# Nanobody design against a flavin reductase-like domain-containing protein

Target sequence: MNAERFRDVMASFPSGVVVLTAFGHDSQPRGLTVSAFCAVSLEPPLALACIDKTSNTLPAVEHTGGFTANILAAGREQLARRMATKVTDKFDSIRWRRPNSPIGGPILEEDAAAYAVCTLRDTIEAGDHWVLVGLVTEGDHREGVAPMIFSRRGYHGLND

Starting nanobody: QVQLVESGGGLVQAGGSLRLSCAASGYISNTLEDGWFRQAPGKEREGVAAMVSRNGNALYADSVKGRFTISRDKGKNTVYLQMDSLKPEDTATYYCAALSLDENKRAFNHWGQGTQVTVSS

Here is the predicted structure of the unmutated complex.
Amino acid sequence: MNAERFRDVMASFPSGVVVLTAFGHDSQPRGLTVSAFCAVSLEPPLALACIDKTSNTLPAVEHTGGFTANILAAGREQLARRMATKVTDKFDSIRWRRPNSPIGGPILEEDAAAYAVCTLRDTIEAGDHWVLVGLVTEGDHREGVAPMIFSRRGYHGLND
Amino acid sequence: QVQLVESGGGLVQAGGSLRLSCAASGYISNTLEDGWFRQAPGKEREGVAAMVSRNGNALYADSVKGRFTISRDKGKNTVYLQMDSLKPEDTATYYCAALSLDENKRAFNHWGQGTQVTVSS
Repeated sequence: MNAERFRDVMASFPSGVVVLTAFGHDSQPRGLTVSAFCAVSLEPPLALACIDKTSNTLPAVEHTGGFTANILAAGREQLARRMATKVTDKFDSIRWRRPNSPIGGPILEEDAAAYAVCTLRDTIEAGDHWVLVGLVTEGDHREGVAPMIFSRRGYHGLND
Repeated sequence: QVQLVESGGGLVQAGGSLRLSCAASGYISNTLEDGWFRQAPGKEREGVAAMVSRNGNALYADSVKGRFTISRDKGKNTVYLQMDSLKPEDTATYYCAALSLDENKRAFNHWGQGTQVTVSS
């Protein structure tokens, strides 16, 4: 299957939009937008995310042994696009806080509909990505806040 | 089942040092992380230091970086926090914690009872 056909198939599957975050060696925040995120297990509480091998966020995840998955609220399209780039000032204009543990990355207080702070349990090399399996140690959601949807190569609200 | 016990707390003058120890009373399989947390009166518990089992890296809160060192005894189930250049704002109850998976792959957060550290000016 060629890459264009593969993208067309996957674009038919709606997903949430997640910003994975972690702190680098310099204690500075790193983040990357992903759409490959799902629940894996209830007992123990596991989730997975897939991260591009070339991401500047991957070394931070490896260094700290963890990450935060920020499930974006609706209306944050510009943030999602910005976090998908490799610009160095991604966090300058957004509010965030540290998790209770030193391991997780920034929690995006105002922009996330929900978050999960994860300790890495496993990593699996898969083509041009790593599958990160995280044990969820902290998390919350914001009642009444609609999530952002990624579908058909675009960002949407729930009613779009 | 597994109990964590802190020791080494006490009263110390500003600029002084203390070494906290955290001993486990039994076998802890498949530890993912060890850590130290602290709670001052009227404040929320905050993470101070963590040791990541998969790579051996130590992580620190900004307020203690360069002054505190987490370490683990290689032959024993003991985790340490070396606290140097202590300040009055370091006054708190210090707790050790471990995140582990048991033989049935269930996750457990283990906490100690806490040890008091008081830094006088």

The site on this flavin reductase-like protein spanned a strand surface around target T119, R121 and L135, a helical stretch at E62–T64, and a loop from R98 to I103. The nanobody's CDR3 lay against the strands, CDR1 bridged strand and loop, and CDR2 reached all three regions, with framework residues adding polar contacts. All structures and outcomes described here were computed, and none was measured experimentally.

## 1. K105→V

In CDR3, K105 only grazed target P44 and R121. Predicted affinity fell with valine, leaving the starting design as the running best. The variant could not be placed reliably on the target, so the cause remained uncertain.

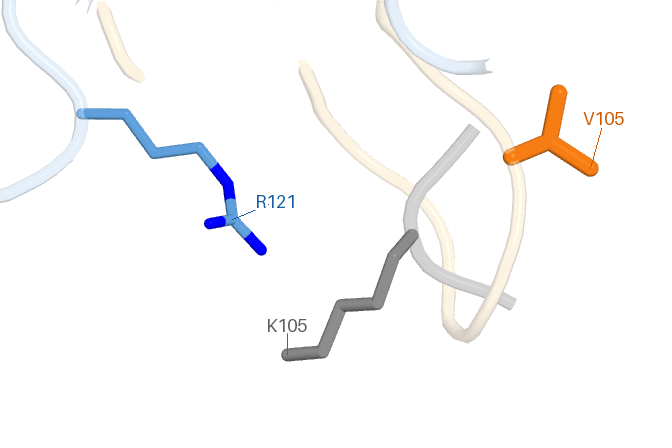
K105→V, overlaid on the earlier pose near target R121, with the old side chain gray, the new one orange and the target blue. The close-ups each come from a single predicted structure, whose polar contacts are dashed; the description keeps to bonds found in a majority of the models.

## 2. L32→V

L32 in CDR1 rested against target T119. The valine variant came out far behind in the prediction, with no dependable binding pose. The shorter, β-branched side chain may have failed to reach the strand surface as leucine did.

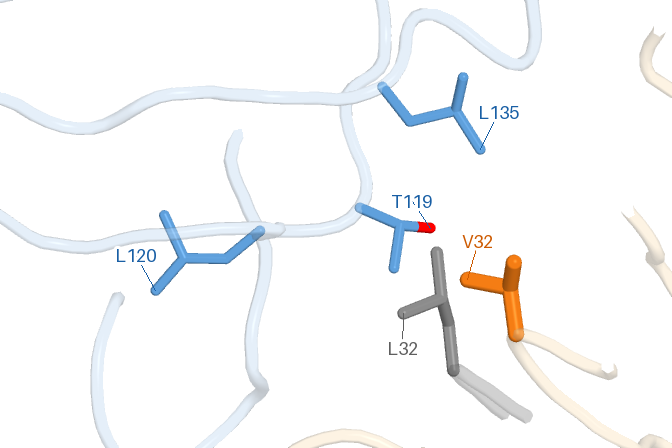
L32→V beside target T119, L120 and L135.

## 3. L32→Y and R54→L

This variant enlarged L32, which touched target T119, and removed the charge of CDR2's R54, which lay against target L120. It was expected to be a much weaker binder. No convincing pose emerged, and crowding by tyrosine, loss of arginine or both could have been responsible.

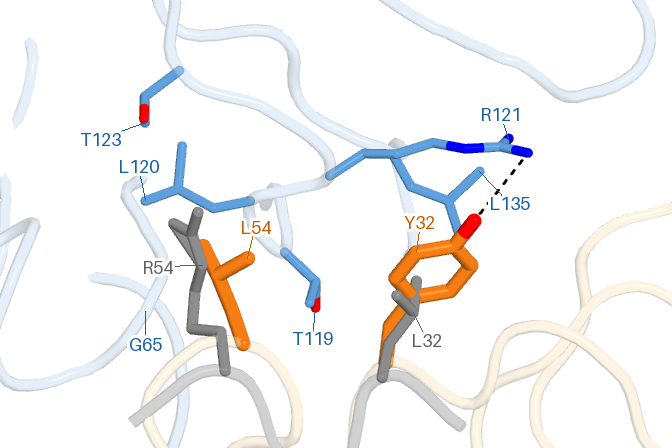
L32→Y and R54→L near target T119, L120, R121 and T123.

## 4. L101→I and K105→N

Both replacements were in CDR3, where L101 leaned on target R121 and K105 brushed target P44 and R121. Predicted affinity rose, and the pair entered the running best.

I101 touched target L135 as well as R121, while N105 hydrogen-bonded to that arginine. Binder L32 also gained target L135, and binder L99 gained target T137. Closer packing probably helped, as might removing a positive charge near arginine, but neither replacement was tested alone.

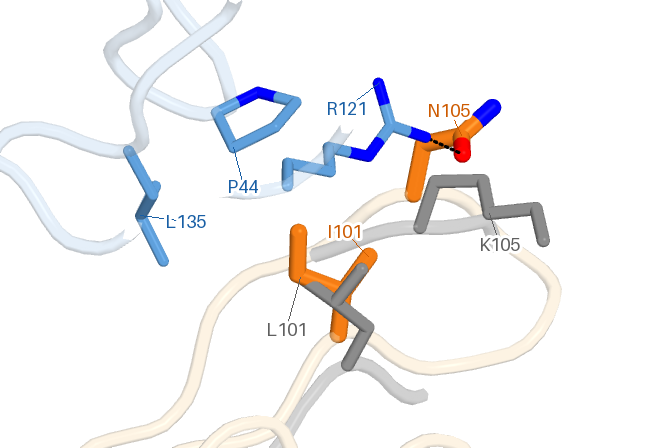
L101→I and K105→N with target P44, R121 and L135.

## 5. L99→W

L99 in CDR3 sat against target T119, L135 and T137. With tryptophan, the design came out behind in the prediction. Of those partners only T137 remained, and binder N105 lost its hydrogen bond, although binder E33 and I101 gained contacts with target S101 and P44, respectively. The large ring apparently fitted this patch less well.

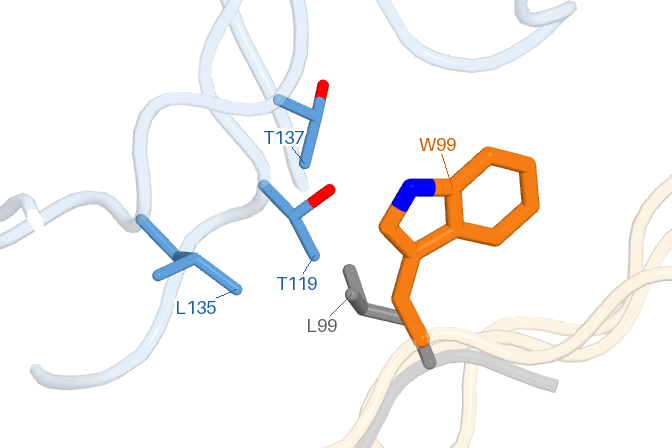
L99→W beside target T119, L135 and T137.

## 6. N109→I

N109 in CDR3 had no lasting contact with the target. Isoleucine left predicted affinity about the same and was not kept. It found no partner either. The hydrogen bond from binder N105 to target R121 disappeared, as did binder F37's contact with target S101, suggesting that neither was essential.

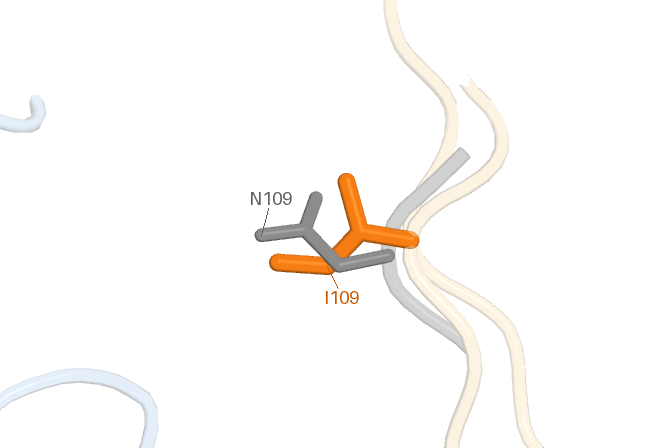
N109→I, with no target residue close enough to show.

## 7. V52→I

V52 in CDR2 touched both target T64 and I103. Lengthening it to isoleucine lowered predicted affinity. I52 kept only target I103, which suggested that the smaller valine fitted better between helix and loop.

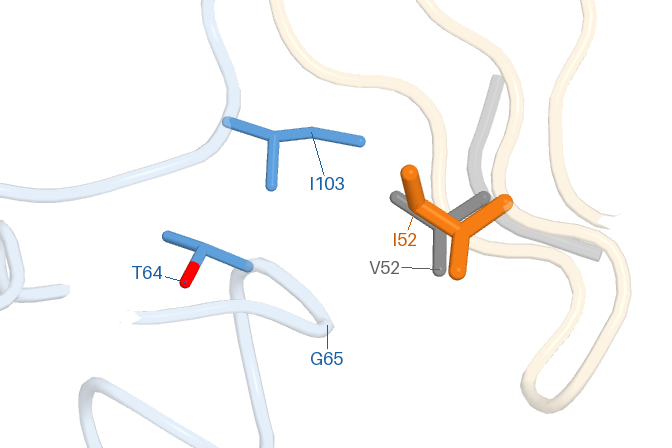
V52→I near target T64, G65 and I103.

## 8. R106→K

R106 in CDR3 made no consistent target contact. The lysine variant came out ahead in the prediction and became the running best. K106 just reached target E43. Their opposite charges may have helped, but arginine was also positive, and so faint a contact did not explain the gain.

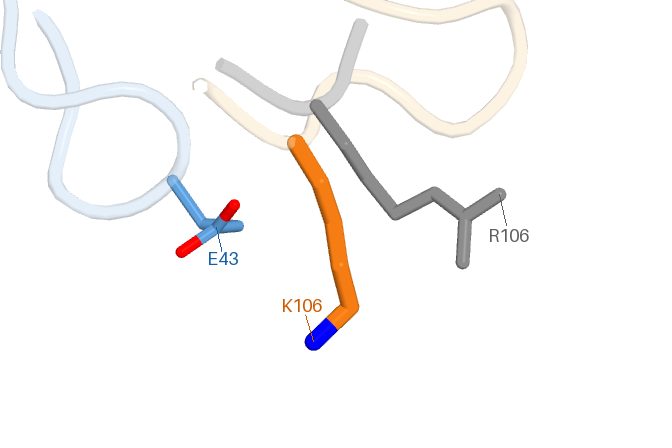
R106→K with target E43.

## 9. R54→M and L59→W

In CDR2, R54 lay along target L120, while L59 nestled against target T64, P102 and I103. Predicted affinity fell sharply with the two replacements, and the model gave no trustworthy pose. Tryptophan may have been too bulky, though losing arginine could also have mattered.

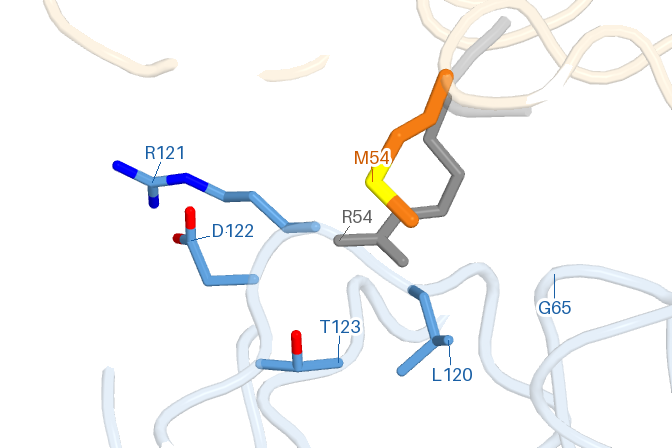
R54→M, overlaid on the earlier pose near target L120, R121, D122 and T123.

## 10. L59→Q and N105→S

L59 contacted target T64, P102 and I103, whereas N105 now only skimmed target E43 and P44. The result was expected to be a far weaker binder, and its placement was uncertain. A polar amide plausibly suited leucine's largely nonpolar surroundings poorly, but its effect could not be separated from serine's.

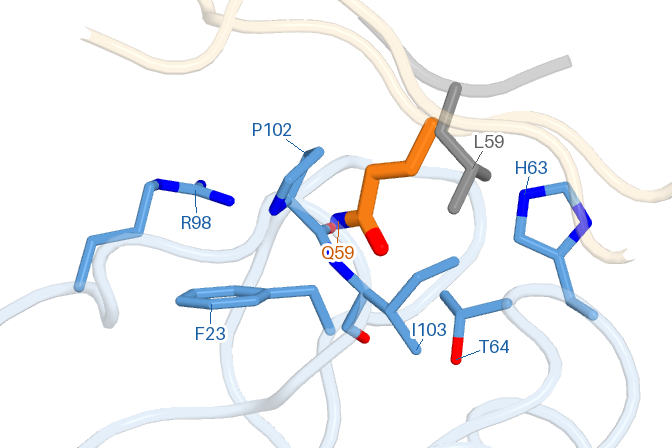
L59→Q among target H63, T64, P102 and I103.

## 11. N55→H

N55 in CDR2 hydrogen-bonded to the backbone of target E62 and H63. Histidine put the design far behind in the prediction. H55 retained only the bond to target E62. Binder N57 also lost its bond to the target H63 side chain, and binder L32 lost target T119, although binder A50 gained target I103. The ring probably disturbed a network that suited asparagine's compact amide.

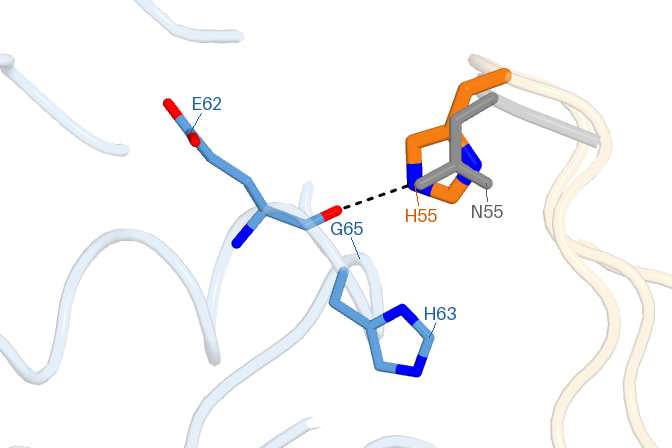
N55→H beside target E62, H63 and G65.

## 12. E33→Y

E33 in CDR1 touched target I103 and hydrogen-bonded to target T119. The tyrosine variant was expected to be a stronger binder and was carried forward.

Y33 covered target P102 and I103. In the framework, F37 gained target P102 and D62 bonded to target S27. Meanwhile, binder G47 lost its backbone bond to target N100, and binder V52 and L59 lost target I103 and P102, respectively. Aromatic packing against the nonpolar loop seemed to outweigh these losses.

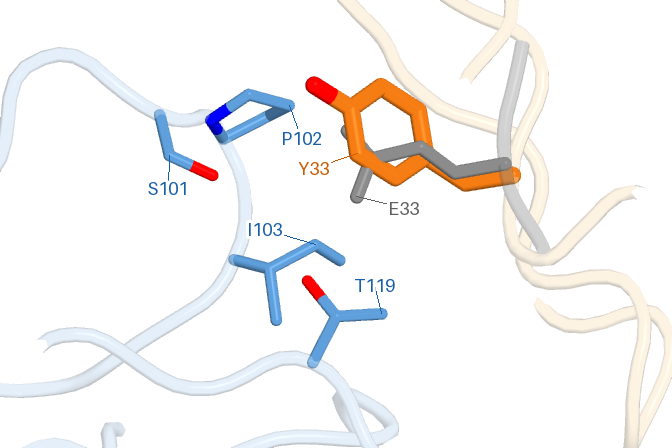
E33→Y with target S101, P102, I103 and T119.

## 13. L32→I

Binder L32 now rested on target T119 and L135. Predicted affinity dropped with its isomer. I32 kept only target T119, and binder F37, R54 and L99 each lost a contact. As with valine, branching next to the backbone appeared to fit poorly here.

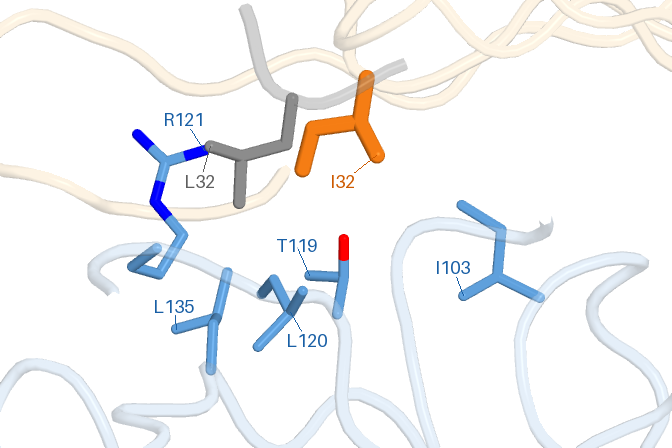
L32→I near target I103, T119 and L135.

## 14. S53→A

S53 in CDR2 had no regular partner on the target. Alanine came out about level in the prediction and was not adopted. It made no steady contact either, so the hydroxyl seemed dispensable.

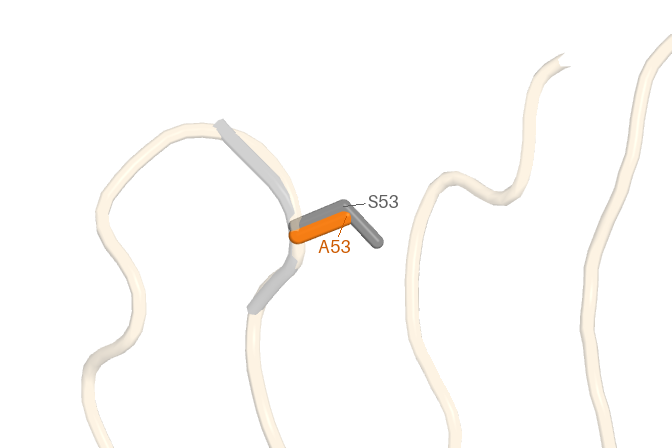
S53→A, with no target residue near enough to draw.

## 15. N30→G and D34→T

Neither of these CDR1 residues steadily engaged the target. Predicted affinity was essentially unchanged, and the running best stood. The new residues likewise found no partners, and binder D62 lost its bond to target S27 at little apparent cost.

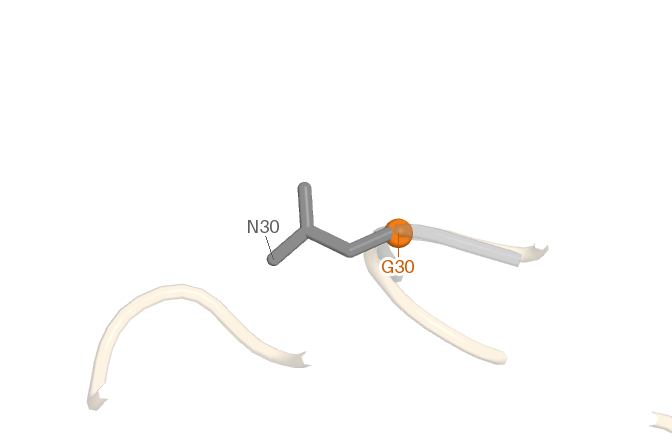
N30→G, with no target residue in drawing range.

## 16. I101→T

I101 in CDR3 lay against target P44, R121 and L135. Threonine was expected to make a weaker binder. T101 merely grazed target R121, probably because the smaller, more polar side chain could not cover the same surface.

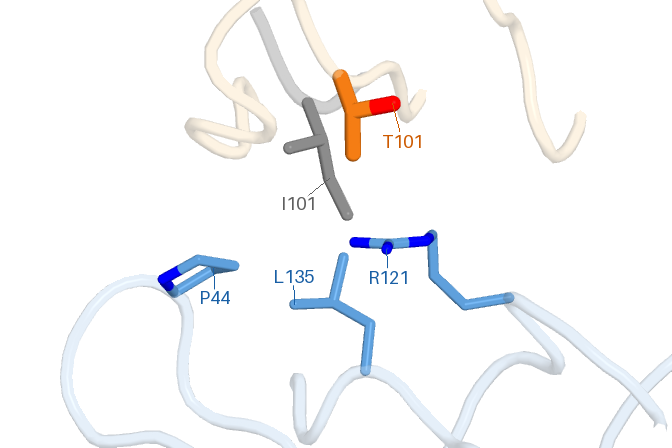
I101→T beside target P44, R121 and L135.

## 17. L99→R and N105→I

In CDR3, L99 touched target T119, L135 and T137, and N105 touched target P44. Predicted affinity fell steeply. R99 kept only target T137, I105 still met target P44, and contacts shifted elsewhere, with binder Y33 losing target P102. Arginine shed the same partners as tryptophan had, hinting at a preference for leucine, although I105 could have contributed.

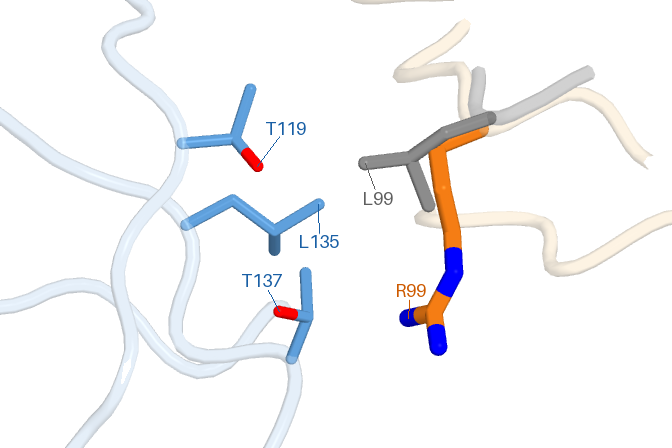
L99→R near target T119, L135 and T137.

## The best design and what the predictions favored

The best design was variant 12: QVQLVESGGGLVQAGGSLRLSCAASGYISNTLYDGWFRQAPGKEREGVAAMVSRNGNALYADSVKGRFTISRDKGKNTVYLQMDSLKPEDTATYYCAALSIDENNKAFNHWGQGTQVTVSS

It carried E33→Y, L101→I, K105→N and R106→K. It came out far ahead of the starting nanobody in the prediction, with moderate confidence in the modelled interface.

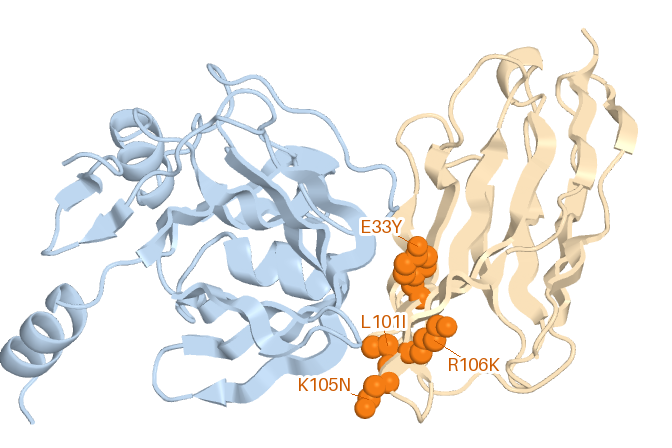
The final complex, with the target pale blue, the binder pale orange and the replaced side chains as orange spheres.

On the strand surface around target T119, R121 and L135, the predictions favored aliphatic side chains of particular shapes: leucine at binder positions 32 and 99, and isoleucine at 101. Nearby, they favored lysine at binder 106 and asparagine at 105, though the latter was only introduced together with I101.

Against target P102 and I103, tyrosine was preferred to glutamate at binder position 33. At the target helix, the favored arrangement kept binder N55 and N57 for hydrogen bonds, with V52 and L59 for packing. Binder R54, which met target L120 and T123, and binder L59 both looked worth preserving, although each was replaced only in paired variants. Framework D62 and K65 supplied polar contacts, including a salt bridge from D62 to target R98, but were never varied.

The predictions argued against β-branching at binder position 32, added bulk at 52 or 99, histidine at 55, and a small polar residue at 101. Replacements at binder positions 30, 34, 53 and 109, which lacked steady target contacts, made little difference.